# Side-chain replacements in a nanobody directed at Lsr2

The site on Lsr2, a protein from Streptosporangiales, mixes nonpolar side chains with charged groups and exposed backbone, spread over helices, strands and loops. A binder has to cover the nonpolar surface while supplying partners for the polar groups that it cuts off from water.

Target sequence, possibly a single domain of the protein: MANQPLYTLIDGEPVLSHEAVALLIDMPPETVRAEWQRQAAQGEPGMTLPDSWVKRGKRIRKEVAAALGHEPGMKEAVDHLAAKARAS

Starting nanobody (VHH) sequence: EVQLVESGGGLVQPGGSLRLSCAASGFTFNSFNSIGWVRRAPGKGEELVARINLDSGSTSYADSVKGRFTISADISKNTAYLQMNSLRVEDTAVYYCARYGLRLRGGGPTPDYWGQGTLVTVSS

Here is the predicted structure of the unmutated complex.
Amino acid sequence: MANQPLYTLIDGEPVLSHEAVALLIDMPPETVRAEWQRQAAQGEPGMTLPDSWVKRGKRIRKEVAAALGHEPGMKEAVDHLAAKARAS
Amino acid sequence: EVQLVESGGGLVQPGGSLRLSCAASGFTFNSFNSIGWVRRAPGKGEELVARINLDSGSTSYADSVKGRFTISADISKNTAYLQMNSLRVEDTAVYYCARYGLRLRGGGPTPDYWGQGTLVTVSS
């Protein structure tokens, strides 16, 4: 299956793939996809991150902010993390 | 458990103002959520009145309330607000605070949790 973009923009706001979420919280994409599928099976229309995942996300955003020299928005953070993953 | 508790509703005259509050518990407001205000008037469906993206701070409003209503959030207090000015009789409705999860490809644009609602009655 061809890879989809990490996110698309609707009205200037990102609509994320589970791969983009995985970058934002530094987790395996398979773990994120499994949790998304579990919530979707319960009828959830979007993904609610467990508190521990939110904490991971805060740590990652802080690391991105340090690297960039400013507080990133979500789209900018995904772009940075994707580029970093490609270079390693 | 996730809870959203609305307050600030009541009876007000046309042209008046009210400020609604939505206190969240069981989760902390974070950049992976959006918060909205949805209203339901008798005999009518649900209308998304206002929404705020907690990551960007971006807001959006229904055409029916633009220029009169303002949504905001105070992350440190885990609370969202709806300032309603220049109220009209047609604003009479039960107002619900709603939480939206992270917007993912393939997901829907509907909230995953609702509060119990607070009644706003605009009547002379």

All structures and changes in binding described here come from computation, not experiment. Residues are numbered sequentially along each chain, not by an antibody scheme. Each variant makes its replacements in the nanobody, starting from the best design so far.

## 1. F32Y/G101T/L104I

F32Y/G101T/L104I scores below the starting design, which is retained. Before the change, F32 in CDR1 lies against target L24, L49, V54, G57 and M74. In CDR3, G101 grazes target M47, and L104 meets target W36 and M47. The variant cannot be placed reliably on the target. Burying a tyrosine hydroxyl in a nonpolar patch may be costly, but the effects of the three replacements cannot be separated.

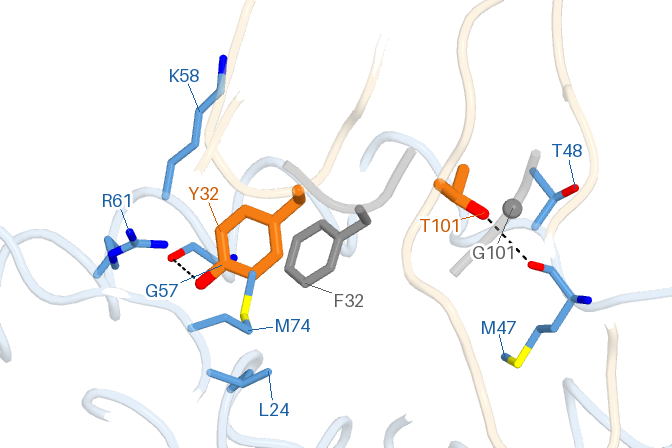
F32Y and G101T, with old side chains in gray, new ones in orange, and target residues including L24, M47 and M74 in blue. Each close-up shows one of several predicted models, with close polar atoms joined by dashes; some don't hold up in repeat predictions, and the text doesn't count them.

## 2. S31W

S31W is predicted to strengthen binding and is carried forward. The small CDR1 serine only brushes target R61 and M74, whereas tryptophan rests against both, along with L24 and A77. The broad indole ring probably helps by burying surface that serine leaves open.

The binder also shifts. Its T28 gains a hydrogen bond to target D51, its F32 trades target V54 and G57 for L16 and I25, and its L102 loses a backbone hydrogen bond with target M47.

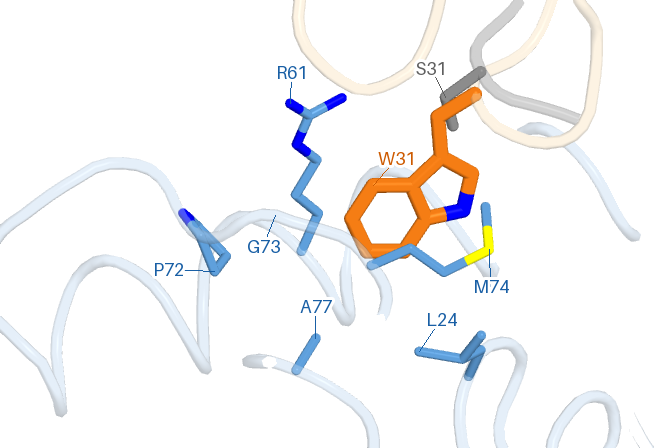
S31W among target L24, R61, P72, G73, M74 and A77.

## 3. G107V

G107V scores about level with the best design so far and is not adopted. This CDR3 glycine has no persistent partner, while valine reaches target W36. An added nonpolar contact does not by itself guarantee a predicted gain.

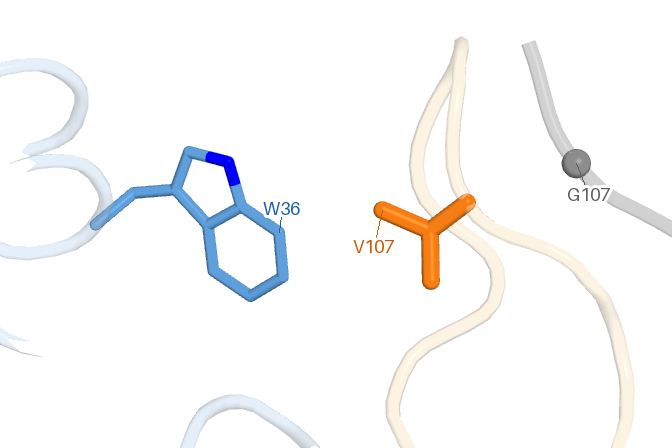
G107V beside target W36.

## 4. D112T

With D112T, the nanobody is predicted to bind far more weakly, so aspartate stays. D112, in CDR3, lies against the target loop at P45 and G46, and the variant has no dependable bound model. Threonine removes the charge and adds a branch near the backbone, either of which might disturb how CDR3 meets this loop.

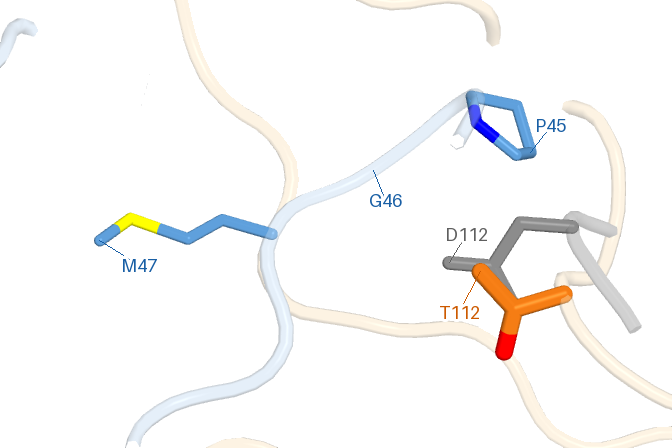
D112T near target P45, G46 and M47.

## 5. G108P

G108P outperforms the best design so far in silico and is kept alongside S31W. Where glycine makes no lasting contact, proline sits against target G46. Its ring also restricts the backbone, so the gain may come from a stiffer CDR3, the new contact, or both.

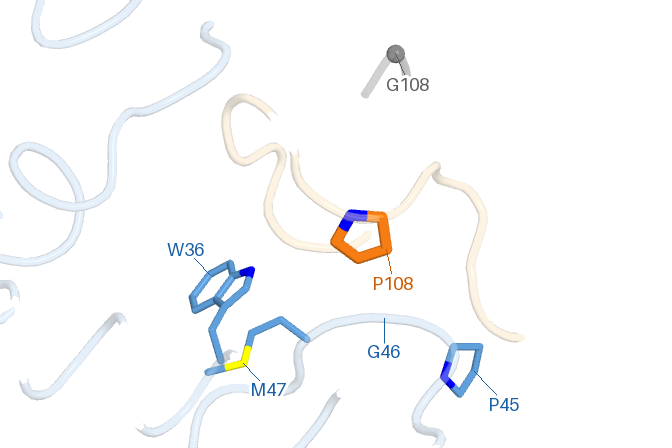
G108P, with the old binder laid onto the new pose, near target W36, P45, G46 and M47.

## 6. F32H/D55T/Y113K

F32H/D55T/Y113K scores far below the best design so far and is discarded. Binder F32 occupies the nonpolar patch formed by target L16, L24, I25, L49 and M74. D55 in CDR2 hydrogen-bonds with target R61 and the M74 backbone, while Y113 in CDR3 bonds to target E44 and touches P45.

No trustworthy complex emerges for the variant. The more polar histidine may suit the patch poorly, but all three CDRs change at once and the cause remains open.

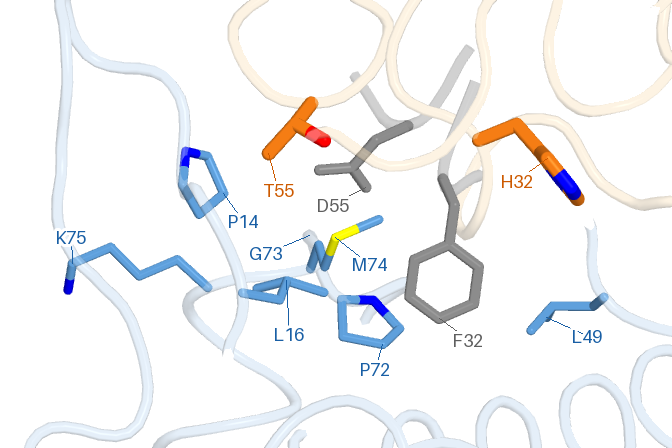
F32H and D55T with target residues including L16, L49 and M74.

## 7. L102F/G107Q/P108G

L102F/G107Q/P108G is predicted to weaken binding greatly and is not kept. In CDR3, L102 contacts target V21 and W36, whereas phenylalanine contacts V21 and L49. Binder Q107 only skims target W36, G108 gives up the contact with target G46, and binder N53 loses its hydrogen bond to target E13. Undoing the favorable proline probably contributes, and the extra bulk at 102 may too.

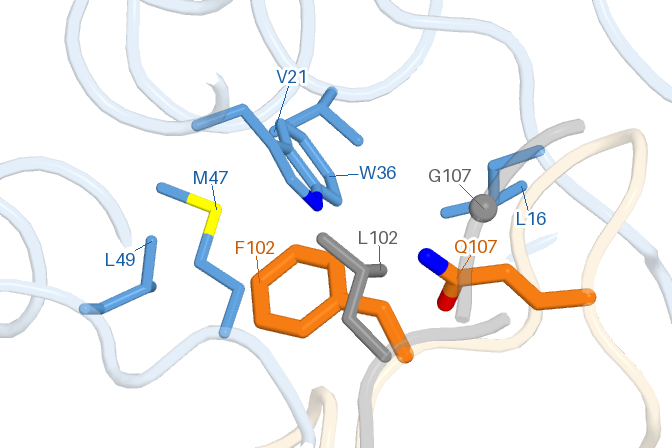
L102F and G107Q near target L16, V21, W36, M47 and L49.

## 8. D112M

D112M underperforms by a wide margin in silico and is dropped. Aspartate adjoins target P45 and G46, but the methionine variant's placement is too uncertain for a comparison. Since both a small polar residue and a long nonpolar one fare badly here, the carboxylate itself may matter, although these contacts do not show why.

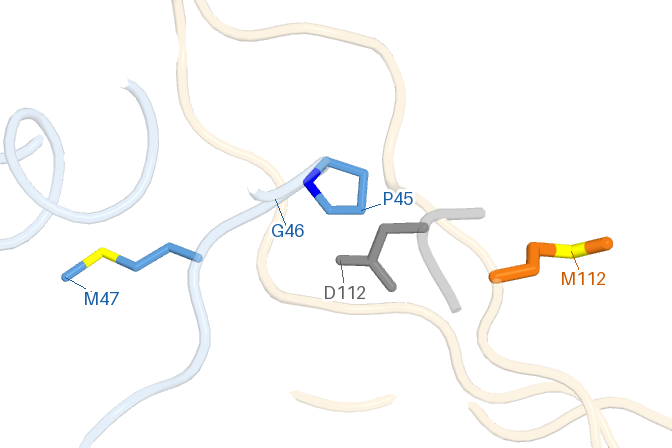
D112M beside target P45, G46 and M47.

## 9. R99Y

The R99Y variant is predicted to bind much more weakly, and arginine is retained. From CDR3, R99 hydrogen-bonds to target T48 and the backbone of M47. The variant has no reliable bound arrangement. A rigid, neutral tyrosine plausibly cannot reproduce the bonds made by a flexible side chain with several donor groups.

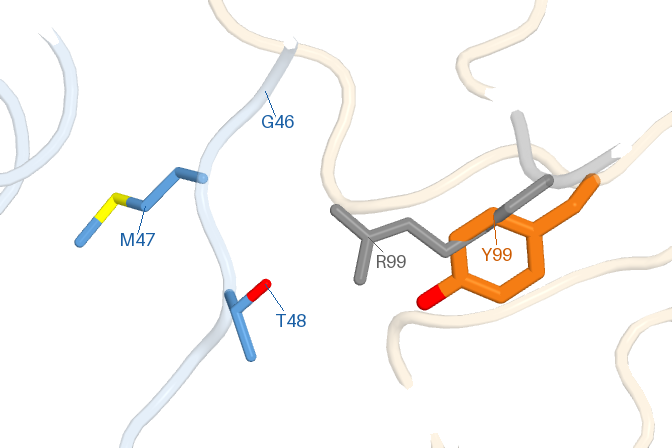
R99Y near target G46, M47 and T48.

## 10. N33Y/L102V/G107V

N33Y/L102V/G107V scores above the best design so far, and all three replacements are carried forward. In CDR1, Y33 reaches the backbone of target L49 with a hydrogen bond, where asparagine has no regular partner. Position 102 moves from target V21 and W36 to M47 and L49, while binder V107 now covers W36.

Elsewhere, binder W31, F32 and N53 gain contacts with target G73, V21 and E13, respectively. Binder T28 loses its bond to target D51, and N30 draws back from target V54. G107V alone is neutral in variant 3, so the gain probably needs at least one of the other replacements.

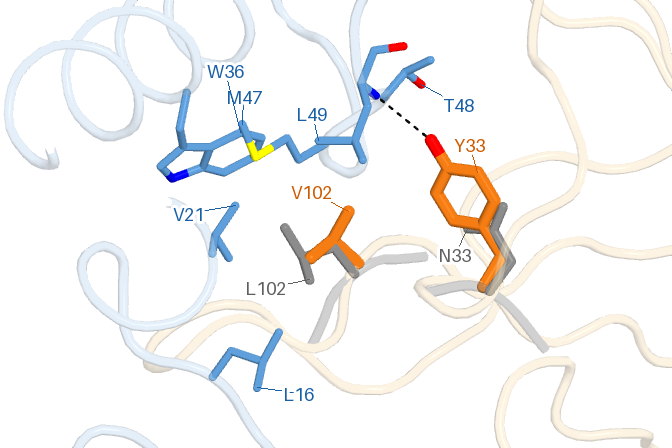
L102V and N33Y with target residues including V21, W36, M47 and L49.

## 11. N30S

N30S leaves predicted binding essentially unchanged and is not adopted. Both side chains at this CDR1 position make only glancing contact with target V54. The hydrogen bond from binder T28 to target D51 returns without evident benefit, suggesting that this edge of the interface contributes little.

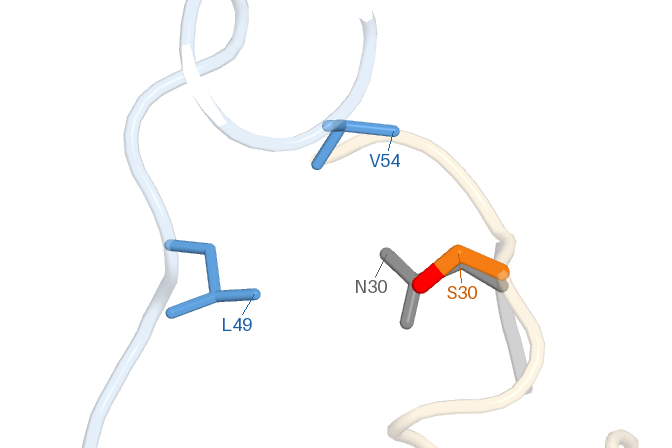
N30S near target L49 and V54.

## 12. R99Y/G101E/R103K

R99Y/G101E/R103K heavily underperforms the best design so far in silico and is set aside. Beforehand, binder R99 hydrogen-bonds to target T48 and G101 lightly touches target M47. Binder R103 forms a salt bridge with target E13, lies along V15 and pairs with the L16 backbone. The new contacts cannot be modelled with confidence. Given variant 9, R99Y could account for the loss, leaving the other two replacements unjudged.

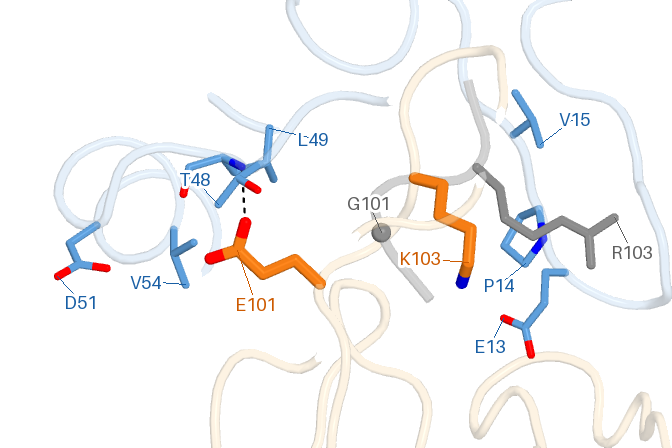
R103K and G101E with target residues including E13, V15, T48 and D51.

## 13. V102F

V102F is predicted to weaken binding sharply, so valine stays. Both residues contact target M47 and L49, and the only loss is the packing of binder N53 against target E13. These contacts do not explain so large an effect. Together with variant 7, the result suggests that an aromatic ring is too bulky here.

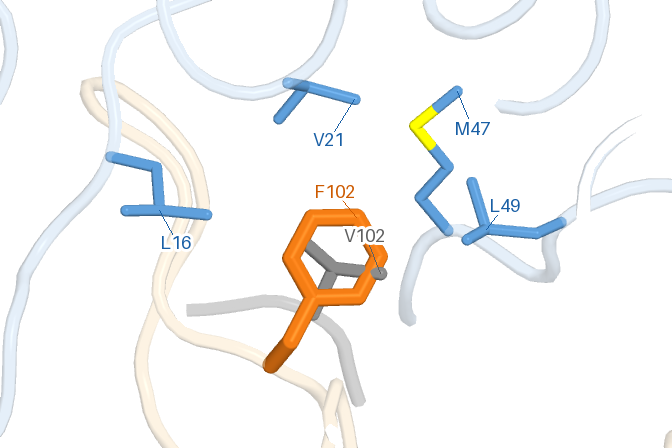
V102F among target L16, V21, M47 and L49.

## 14. T28S/R105L/V107S

T28S/R105L/V107S scores on a par with the best design so far, which remains in place. Position 28 stays at the fringe of target D51. At 105 in CDR3, leucine loses arginine's hydrogen bond to the target P5 backbone but keeps the backbone pairing with L16 and spreads over T8, V15, L16 and S17. Binder S107 lets go of target W36, which binder V102 now touches. Gains and losses may cancel, or each may be small.

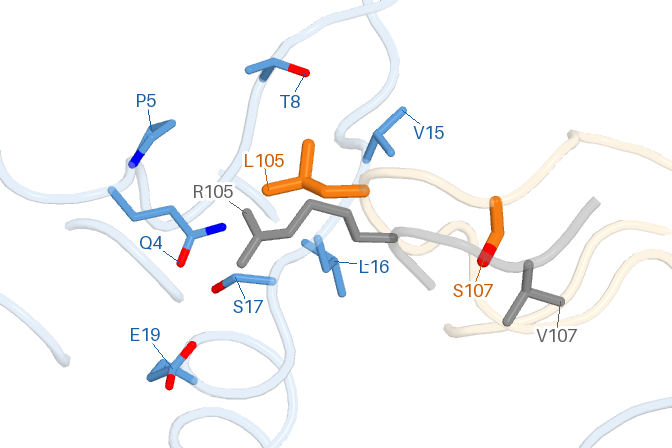
R105L and V107S with target residues including P5, T8, V15, L16 and S17.

## 15. L104I/R105I/P109D

With L104I/R105I/P109D, the nanobody is predicted to bind more tightly, and all three CDR3 replacements are kept. Position 104 moves from target W36 to V21. Binder I105 gives up the bond to target P5 but lies against V15, L16 and S17, preserving the backbone pairing with L16. Neither residue at 109 engages the target consistently.

The binder shifts, returning F32 to target V54 and G57 at the expense of L16, V21 and I25, and bringing D55 against target G73. Isoleucine favors an extended backbone, which may suit pairing with the target strand, but no replacement is tested alone. L104I also appears in the lower-scoring variant 1.

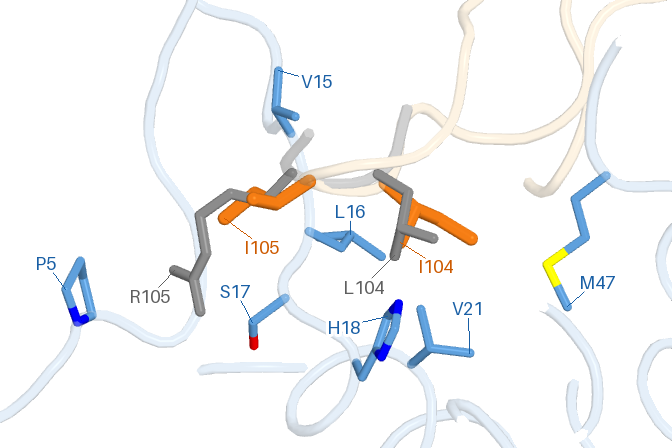
R105I and L104I with target residues including V15, L16, S17 and V21.

## 16. W31K/R103W/I105S

W31K/R103W/I105S scores far below the best design so far and is rejected. Binder W31 covers target L24, R61, P72, G73, M74 and A77, whereas lysine loses this packing and brings a positive charge close to R61. Positions 103 and 105 both lose their contact with target V15 and their backbone bonds to L16. W103 merely grazes target L16 and H18, and S105 finds no stable partner.

In the shifted complex, some contacts form, including a bond from binder Y33 to the target L49 backbone, while others break. Disrupting the CDR1 packing and the strand pairing together probably explains the loss.

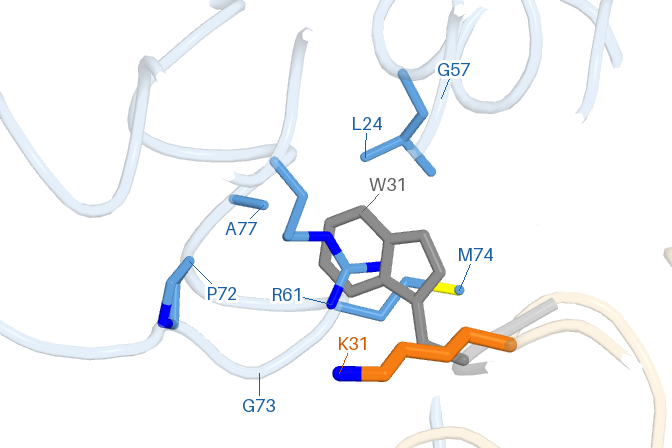
W31K among target residues including L24, R61, M74 and A77.

## The resulting design

The best design overall is variant 15, which carries S31W/N33Y/L102V/L104I/R105I/G107V/G108P/P109D. It is predicted to bind far more tightly than the starting nanobody, and its interface is modelled with confidence.

Final sequence: EVQLVESGGGLVQPGGSLRLSCAASGFTFNWFYSIGWVRRAPGKGEELVARINLDSGSTSYADSVKGRFTISADISKNTAYLQMNSLRVEDTAVYYCARYGVRIIGVPDTPDYWGQGTLVTVSS

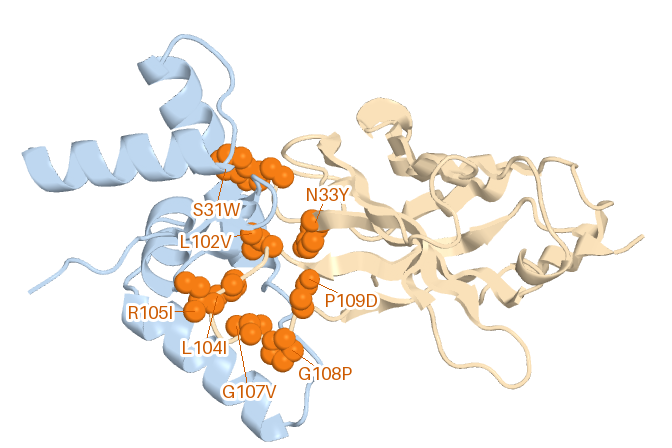
The whole final complex, with the target in pale blue, the binder in pale orange and side chains that differ from the start as orange spheres.

## What the predictions favor at this site

In CDR1, the predictions favor large nonpolar rings, with W31 and F32 covering the surface around target L24 and M74. Tryptophan at 31 is supported by a single replacement, as is proline at 108. In CDR2, the final model uses small polar residues: N53, S56 and S58 hydrogen-bond to target E13, and D55 to the target M74 backbone.

In CDR3, the favored design pairs the backbone at 103 and 105 with target L16, flanked by aliphatic side chains at 102, 104 and 105. Binder V107 and P108 cover target W36, while T110 and D112 hydrogen-bond to the target loop spanning P45 to T48. The aliphatic replacements, like Y33 and D109, enter in groups, so their individual value is uncertain.

The clearest things to avoid are phenylalanine at 102, tyrosine in place of R99, and threonine or methionine in place of D112. Combined variants also argue, less directly, against a positive charge at 31, a more polar ring at 32, and any change that breaks the backbone pairing with target L16.